A minibinder on the surface loops of L-ectoine synthase

The surface we are looking at is made of loops. It belongs to L-ectoine synthase from Planctomycetota, and it offers a nonpolar patch of methionine and proline, a polar stretch with histidine, serine and threonine, and a valine beside an aspartate.

The target sequence, possibly one domain of the protein, is: MFVKSPEQVKSVEMDMPGVKGVTMQLMIGREDGAPNFAMRLFTVEANGHTPLHSHNYEHEVMVVSGEGQVTGGVDGGTIRPIKGGDVIFMPANETHQFRNTGSGELKFMCLVPVSFDCGKGECAVTPGS

Our 92-residue starting binder is: GLEEQERYVRAMERNLELQLTYNAEMKVEMYEMFRKKLAAASGGEREAVLRKKARYEAYYDQQERNIAEFERQVKMKRAMLDAKMAADEAAQ

Here is the predicted structure of the unmutated complex.
């Protein structure tokens, strides 16, 4: 068992196309002995955003602090406001993006599966995300 | 009703077009980014840049597979709805 604060976890800047002002911290992952889920904390600067994308697994997300928007829905363009304390379920294969519309930082925590079964070198836990 | 189903399928079709266009554009930007990084890389830096490029390539390849599966689903739903609408019209 361990307990740690976010300040103890290394922040990694996300530099992939379509990302602005986003860092990620891998709070809990495989190296900690978690074989099923990775827990990640995203920090989005004012006017920043994550990539617009989809994947074949779901997101379970909690907004830790701040204000913003999530884009999703069947049309890939439905926008919902979000704020600290909100929870978001993003179905598998649904296009989504998080955007900071507030003046401070938007922080959200997400859980994603950690896959053991990778096709030939296609074990993508999202590159750098 | 059929009108609600049509709106739903149209929304899926818009989403498919969005995903296809966006992913293609981002992949182009990814390759341009790595072209610049490789041109600027010296000595030992090059190998690290190539490894990162391979990870991003794998990400976009997976996105393409996800979109291809979504496309099959959208086309199936469109075909089924078109058949229902044709049958309904013939019954009137």
């Amino acid at each position: 068992m361990f307990v740690k604060s976010p300040e103890q976890v290394k922040s990694v800047e996300m530099d992939m196309p379509g990302v602005k002002g986003v860092t990620m911290q891998l709070m809990i992952g495989r190296e900690d002995g978690a074989p099923n889920f990775a827990m990640r904390l995203f920090t989005v600067e004012a006017n920043g955003h994550t990539p617009l994308h989809s994947h074949n697994y779901e997101h379970e997300v909690m907004v830790v602090s701040g204000e913003g928007q999530v884009t999703g829905g069947v049309d890939g363009g439905t926008i919902r406001p979000i704020k600290g304390g909100d929870v978001i379920f993003m179905p598998a294969n649904e296009t989504h993006q998080f955007r900071n519309t507030g003046s401070g930082e938007l922080k959200f925590m997400c859980l994603v599966p950690v896959s053991f079964d990778c096709g030939k070198g296609e074990c993508a836990v999202t590159p750098g995300s | 009703g059929l009108e609600e189903q049509e709106r739903y399928v149209r929304a899926m079709e818009r989403n498919l077009e969005l995903q296809l266009t966006y992913n293609a554009e981002m992949k182009v930007e990814m390759y341009e980014m790595f072209r610049k990084k490789l041109a600027a890389a010296s000595g030992g830096e090059r190998e690290a840049v190539l490894r990162k490029k391979a990870r991003y390539e794998a990400y976009y390849d997976q996105q393409e597979r996800n979109i291809a599966e979504f496309e099959r689903q959208v086309k199936m739903k469109r075909a089924m709805l078109d058949a229902k609408m044709a049958a309904d019209e013939a019954a009137q």

The binder's first helix runs from target Val74 and Asp75, past Thr95 and Leu52, to Pro17. Its second helix meets target Asp15, Met16, His53 and Ser54. All structures and binding effects here are computed, and none is measured at the bench. Each variant makes replacements in the best binder so far, which we call the baseline.

We begin with Ala11→Gly, Glu29→Ala and Tyr56→Gln, and predicted binding is stronger. On the first helix, Gly11 gives up most of the contact with target Val74 and Asp75, while Ala29 still rests on target Pro17. On the second, Gln56 stays against target Met16 and hydrogen bonds to the backbone of target Asp15, where tyrosine bonds to the side chain. Binder Lys52 loses its salt bridge to that aspartate. The backbone bond may outweigh the losses, but we cannot separate the effects. All three replacements enter the baseline.

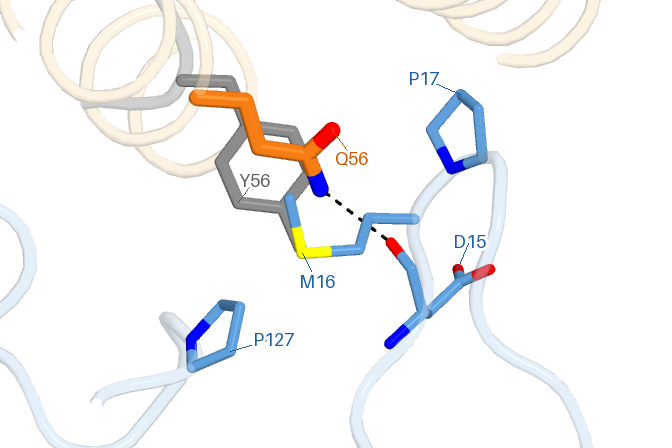
Tyr56→Gln near target Asp15, Met16 and Pro17, with the old side chain gray, the new one orange and target residues blue. Dashes in these pictures mark polar contacts in a single prediction; only those that persist from model to model count as bonds in the text.

Next come Asn15→Ala, Tyr22→Asp and Ala29→Ser, all on the first helix. Computed binding goes down sharply, and the binder cannot be placed reliably. In the baseline, Asn15 hydrogen bonds to target Thr95 and the Val74 backbone, while Tyr22 lies against target Leu52. Alanine cannot make those bonds, and aspartate is a poor partner for leucine, so either could explain the drop.

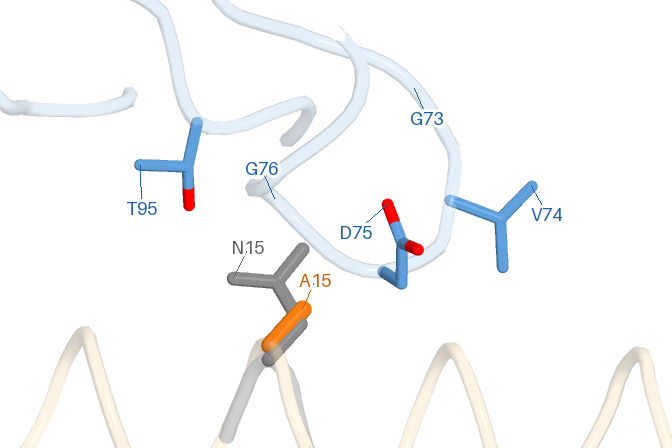
Asn15→Ala, overlaid on the earlier design's pose, beside target Val74, Asp75 and Thr95.

With Arg14→Gln, Gln56→Leu and Gln63→Glu, predicted binding is about the same. Binder position 14 only grazes target Asp75 either way. Leu56 keeps the contact with target Met16 but cannot bond to the neighboring backbone, and Glu63 trades a bond to the target's Ser54 backbone for one to His53. Gains and losses may cancel, and the baseline stays.

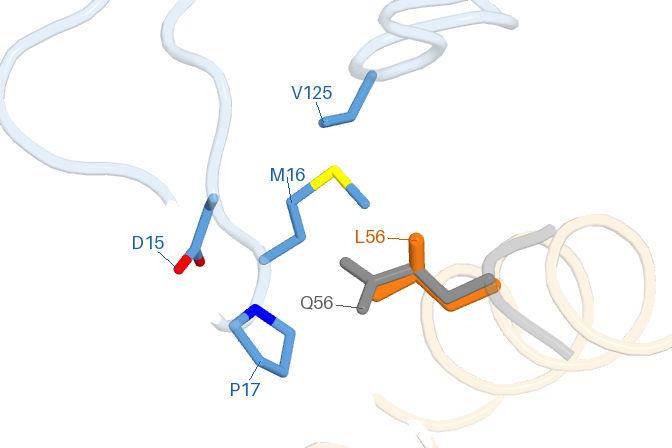
Gln56→Leu beside target Asp15, Met16 and Pro17.

The variant with Gly11→Leu, Arg55→Glu and Gln56→Phe underperforms in silico. Leu11 reaches target Asp75, and Glu55 brushes target Cys123. Phe56 lies against target Asp15 and Met16 without glutamine's backbone hydrogen bond. A ring may suit this spot less well than a flexible amide, though the added bulk at binder position 11 could also be responsible.

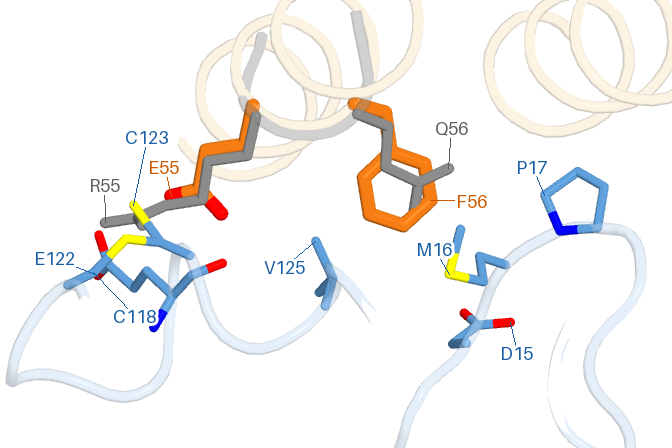
Gln56→Phe and Arg55→Glu with target Asp15, Met16, Glu122 and Cys123.

Now take two neighbors on the second helix, Tyr59→Leu and Tyr60→Trp. Together they are predicted to destabilize the complex severely. Tyr59 rests on target Met16 and hydrogen bonds to target His53, whereas leucine does neither and meets target Ala124 instead. Trp60 finds no lasting contact, and binder Gln56 loses its hold on target Asp15 and Met16. This part of the helix appears to come away from the methionine loop.

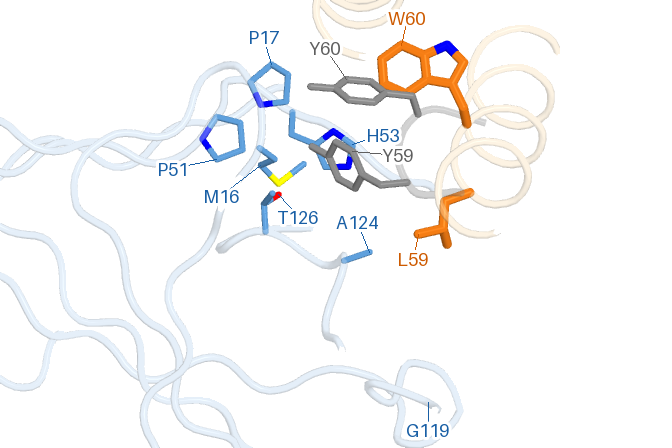
Tyr59→Leu and Tyr60→Trp with target Met16, Pro17, His53 and Ala124.

For Gln19→Leu, Ala29→Gly and Asn66→Val, predicted binding is far weaker, with no trustworthy arrangement of the complex. The baseline's Gln19 hydrogen bonds to target Ser54 and Thr95, and its Asn66 to the backbone of that serine. Nonpolar side chains would leave these groups without their partners, which is a plausible cause. Glycine might also loosen the first helix.

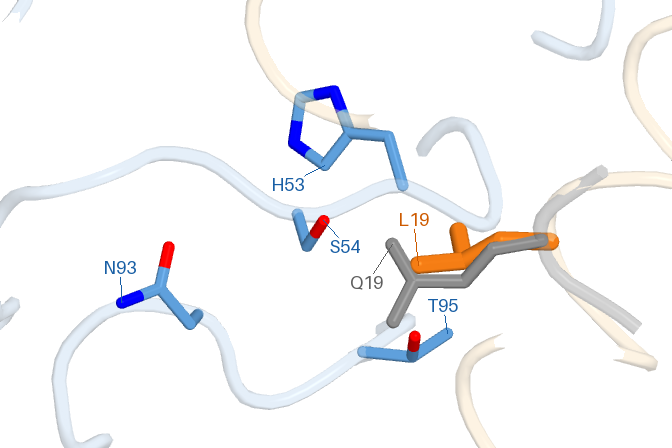
Gln19→Leu among target His53, Ser54, Asn93 and Thr95.

Farther along the second helix, we have Phe70→Tyr and Leu81→Val. This variant outperforms the baseline in silico. Tyr70 settles against target Asn93, where phenylalanine has no persistent contact. Binder Asn15 also gains a bond to the Asn93 backbone, and binder Asn66 meets target Asn56. Since position 81 stays off the target, the more polar ring is the likelier contributor, although it is not tested alone. We carry both replacements forward.

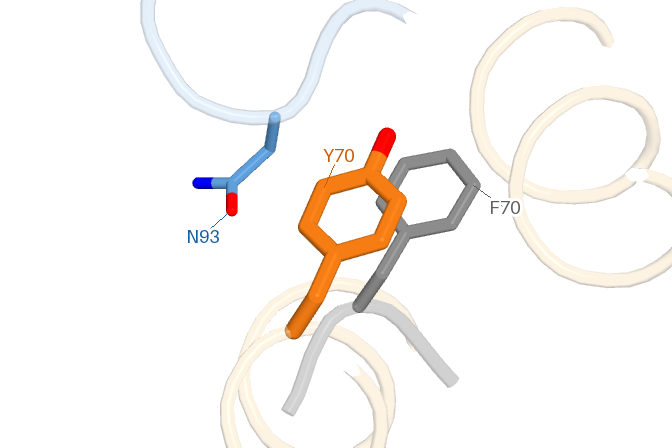
Phe70→Tyr beside target Asn93.

Leu18→Gln, Arg55→His and Asn66→His give a variant that is predicted to bind worse. Leu18, on the first helix, spans target Leu52, Gly76 and Thr95, while glutamine retains only Leu52. His55 exchanges arginine's bond to the target's Glu122 backbone for contact with Val125, and His66 touches target His55 as well as Asn56. Thinner nonpolar packing at binder position 18 may be part of the cost.

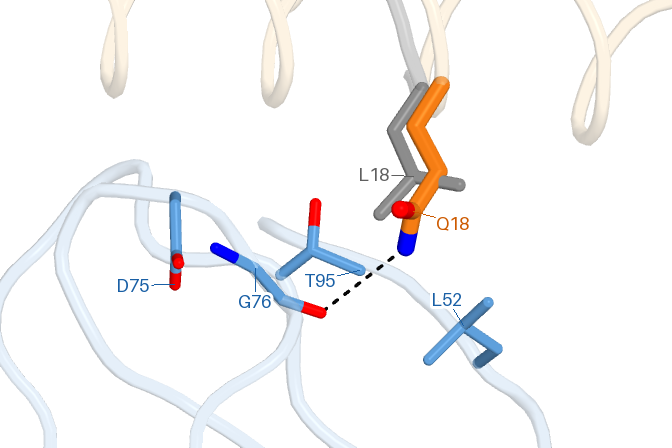
Leu18→Gln with target Leu52, Asp75, Gly76 and Thr95.

At two of the same positions, Leu18→Ile and Arg55→Phe leave computed binding essentially level. Ile18 keeps only target Gly76, and Phe55 leans on target Cys123 in place of Glu122. Arginine's backbone bond therefore looks dispensable, and staying nonpolar may matter more at position 18 than keeping every contact. Neither replacement is retained.

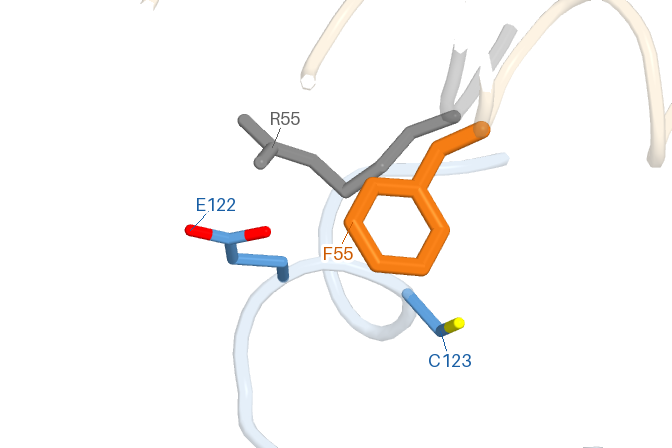
Arg55→Phe beside target Glu122 and Cys123.

Now consider Glu6→Asn, Ala24→Pro and Asp61→Ala. They are predicted to stabilize the complex. None of these positions holds a contact with the target, before or after. Elsewhere, binder Asn15 gains a bond to the target's Thr95 backbone, Tyr59 reaches target Pro127, and Leu18 leaves target Leu52. Proline usually bends or disrupts a helix, so a shift in shape is conceivable, but the contacts do not explain the result. All three join the baseline.

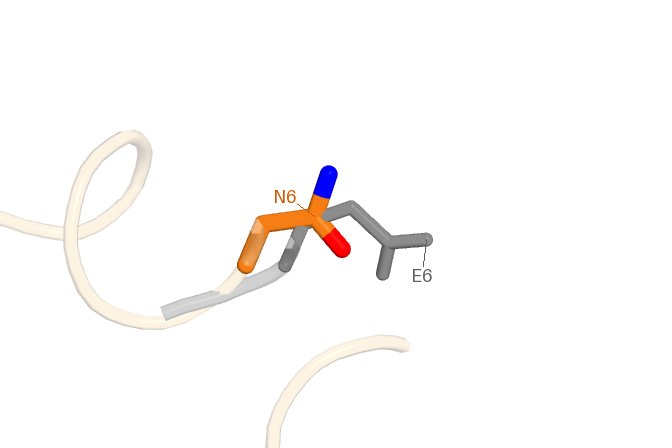
Glu6→Asn, with no target residue near enough to be drawn.

The combination Met12→Val, Asn15→Asp and Tyr70→Phe is predicted to bind much worse, and its placement is uncertain. The baseline's Asn15 bonds to target Thr95 and to the backbone at Asn93 and Thr95. Aspartate has a similar shape, but its side chain cannot donate a hydrogen bond and would bring negative charge beside target Asp75. That may be the main problem, although position 70 also loses its hydroxyl near target Asn93.

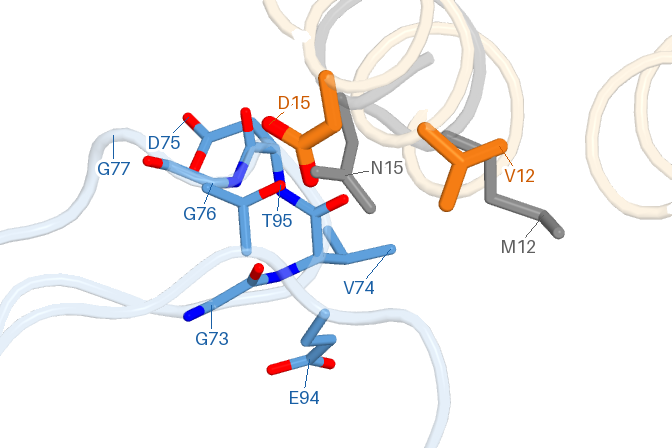
Asn15→Asp and Met12→Val, overlaid on the earlier design's pose, near target Val74, Asp75, Glu94 and Thr95.

When we make Gly11→Glu, Thr21→Asn and Arg55→Phe, computed binding goes down steeply. Glu11 presses against target Val74 and Asp75, Asn21 stays clear of the target, and Phe55 lies on target Glu122 and Cys123. Binder Gln19 loses its bond to target Thr95. Because Phe55 is tolerated in an earlier variant, suspicion falls on the larger, acidic side chain next to the target's aspartate.

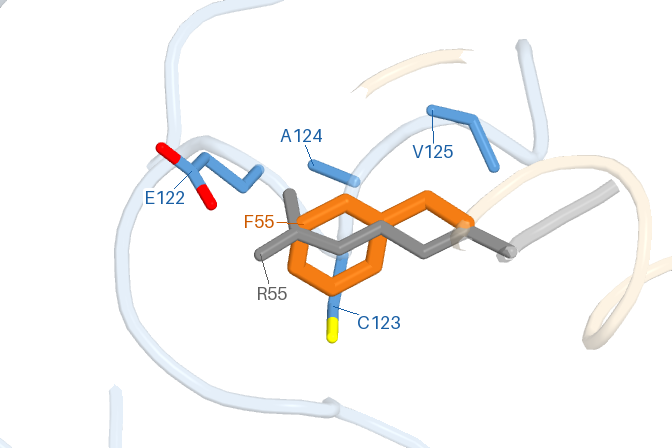
Arg55→Phe with target Glu122, Cys123, Ala124 and Val125.

On the second helix, Lys52→Tyr and Tyr59→Phe make predicted binding weaker. Tyr52 gains a bond to the backbone of target Asp15, while binder Gln56 loses its own. Phe59 touches target His53 and Thr126, but it has no hydroxyl to bond to the histidine and no longer covers target Met16 and Pro127. Together with the leucine variant, this suggests that position 59 benefits from both ring and hydroxyl.

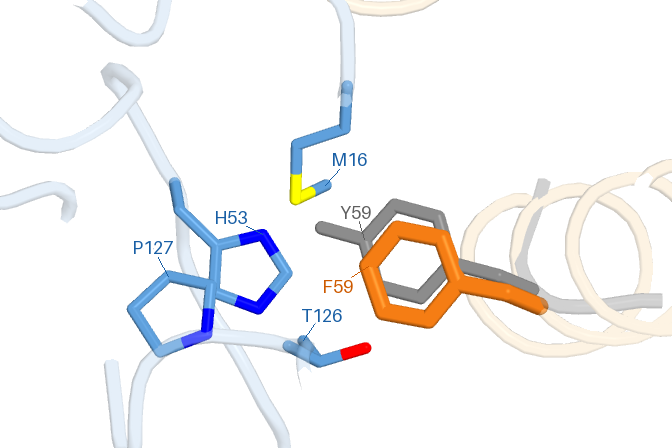
Tyr59→Phe among target Met16, His53, Thr126 and Pro127.

Our next variant has Gly11→Tyr, Met33→Phe and Gln63→Arg. It underperforms by a wide margin in silico and yields no dependable structure of the complex. In the baseline, Gly11 sits close to target Val74 and Asp75, Met33 covers target Met16 and Pro17, and Gln63 bonds to the target's Ser54 backbone. Each replacement adds bulk, so crowding is a reasonable guess, though we cannot say where.

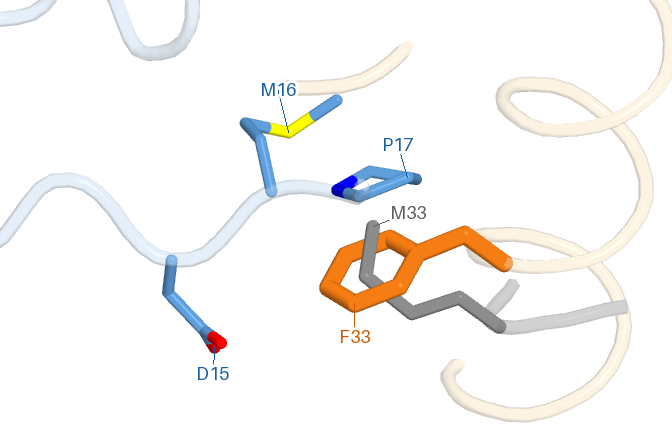
Met33→Phe beside target Asp15, Met16 and Pro17.

Gly11→Ala, Arg55→Glu and Met76→Ala make little difference to predicted binding. Alanine's methyl group restores contact with target Val74 and Asp75, Glu55 only skims the target, and binder position 76 remains outside the interface. Position 11 seems to have room for a methyl group, and position 55 seems to tolerate a charge reversal. We keep the existing baseline.

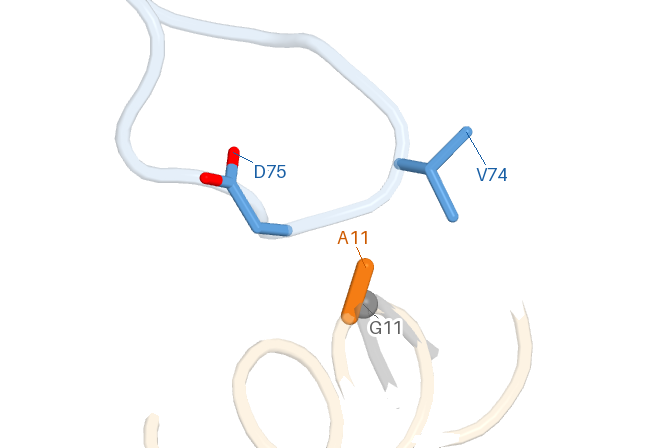
Gly11→Ala beside target Val74 and Asp75.

Then we have Tyr22→Phe, Met33→Leu and Tyr60→Phe, which are predicted to destabilize the complex greatly. Phe22 still lies on target Leu52, but branched Leu33 hardly reaches target Met16 and Pro17, and Phe60 loses tyrosine's faint contact with them. Binder Met30, Gln56 and Tyr59 also lose interactions with that loop. Chemically mild replacements appear, in combination, to undo the fit around a whole patch.

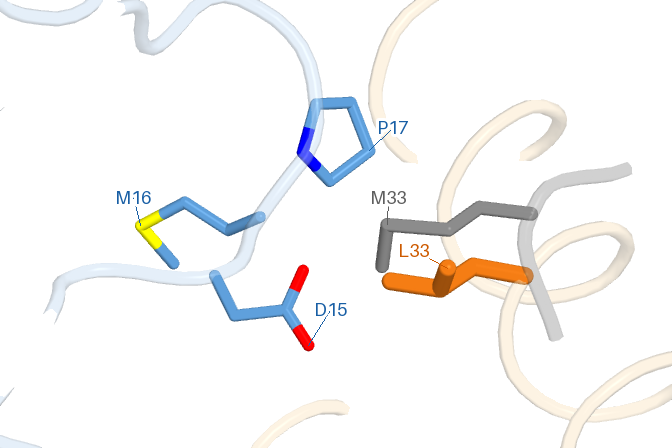
Met33→Leu near target Asp15, Met16 and Pro17.

With Asn15→Lys, Arg55→Val and Gln63→Asn, predicted binding is much weaker. Lys15 forms a salt bridge with target Glu94 and a backbone bond with Val74, but asparagine's bonds to target Asn93 and Thr95 disappear. Binder Tyr8 and Leu18 lose target Val74 and Gly76, respectively, and Gln19 switches from target Thr95 to Asn93. The shorter Asn63 no longer reaches target Ser54. The new salt bridge apparently cannot repay this disruption.

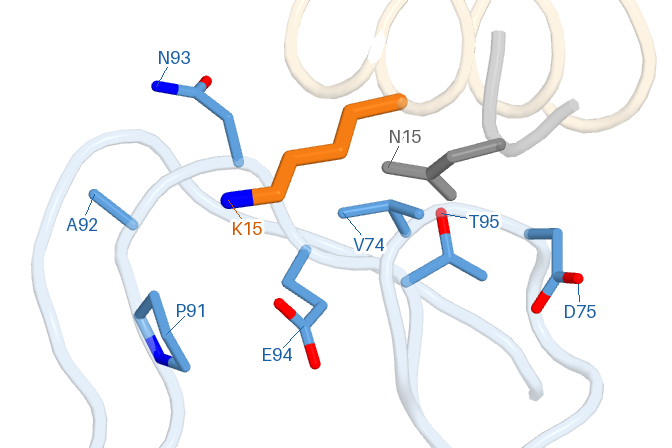
Asn15→Lys among target Val74, Asp75, Asn93, Glu94 and Thr95.

Tyr8→Leu and Asn15→Glu, both on the first helix, send computed binding far down. The binder has no well-defined position, so we reason from the baseline. Leucine removes the ring that rests on target Val74, while glutamate puts a longer, negative side chain near target Asp75. The result fits a need for a compact, neutral amide at binder position 15, without isolating it.

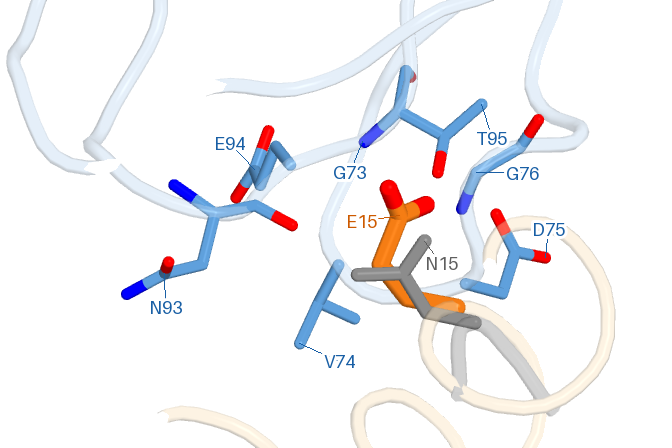
Asn15→Glu, overlaid on the earlier design's pose, near target Val74, Asp75, Asn93 and Thr95.

The best design overall carries Glu6→Asn, Ala11→Gly, Ala24→Pro, Glu29→Ala, Tyr56→Gln, Asp61→Ala, Phe70→Tyr and Leu81→Val. It is predicted to bind far better than the starting design, and its interface is modelled with confidence.

Its sequence is: GLEEQNRYVRGMERNLELQLTYNPEMKVAMYEMFRKKLAAASGGEREAVLRKKARQEAYYAQQERNIAEYERQVKMKRAMVDAKMAADEAAQ

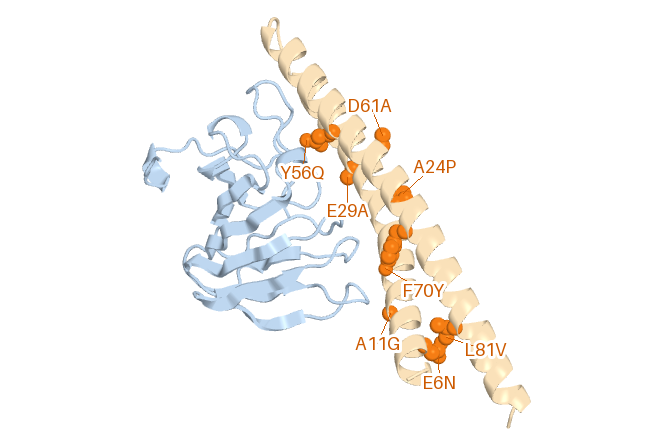
The whole final complex, with the target pale blue, the binder pale orange and side chains that differ from the start as orange spheres.

So what does this target want from a binder? Our replacements come in groups, so preferences at single positions are inferences. The predictions favor neutral amides that hydrogen bond to the loops: binder Asn15 at target Asn93 and Thr95, Gln19 at target Ser54, Asn93 and Thr95, and Gln56 and Gln63 at the target backbone of Asp15 and Ser54. The latter pair looks more negotiable, since leucine at 56 with glutamate at 63 does about as well.

They also favor nonpolar cover for target Met16 and Pro17, supplied by binder Met26, Ala29, Met30 and Met33, with Tyr59 bridging target Met16 and His53. Binder Tyr8, Tyr22 and Tyr70 rest on target Val74, Leu52 and Asn93, respectively. The binder does best with leucine or isoleucine at position 18 and glycine or alanine at 11, while position 55 is comparatively permissive.

The predictions disfavor bulk at binder position 11, charge or loss of the amide at 15, a nonpolar side chain at 19, loss of the tyrosine at 59, and replacements that loosen the fit around the target's methionine and proline.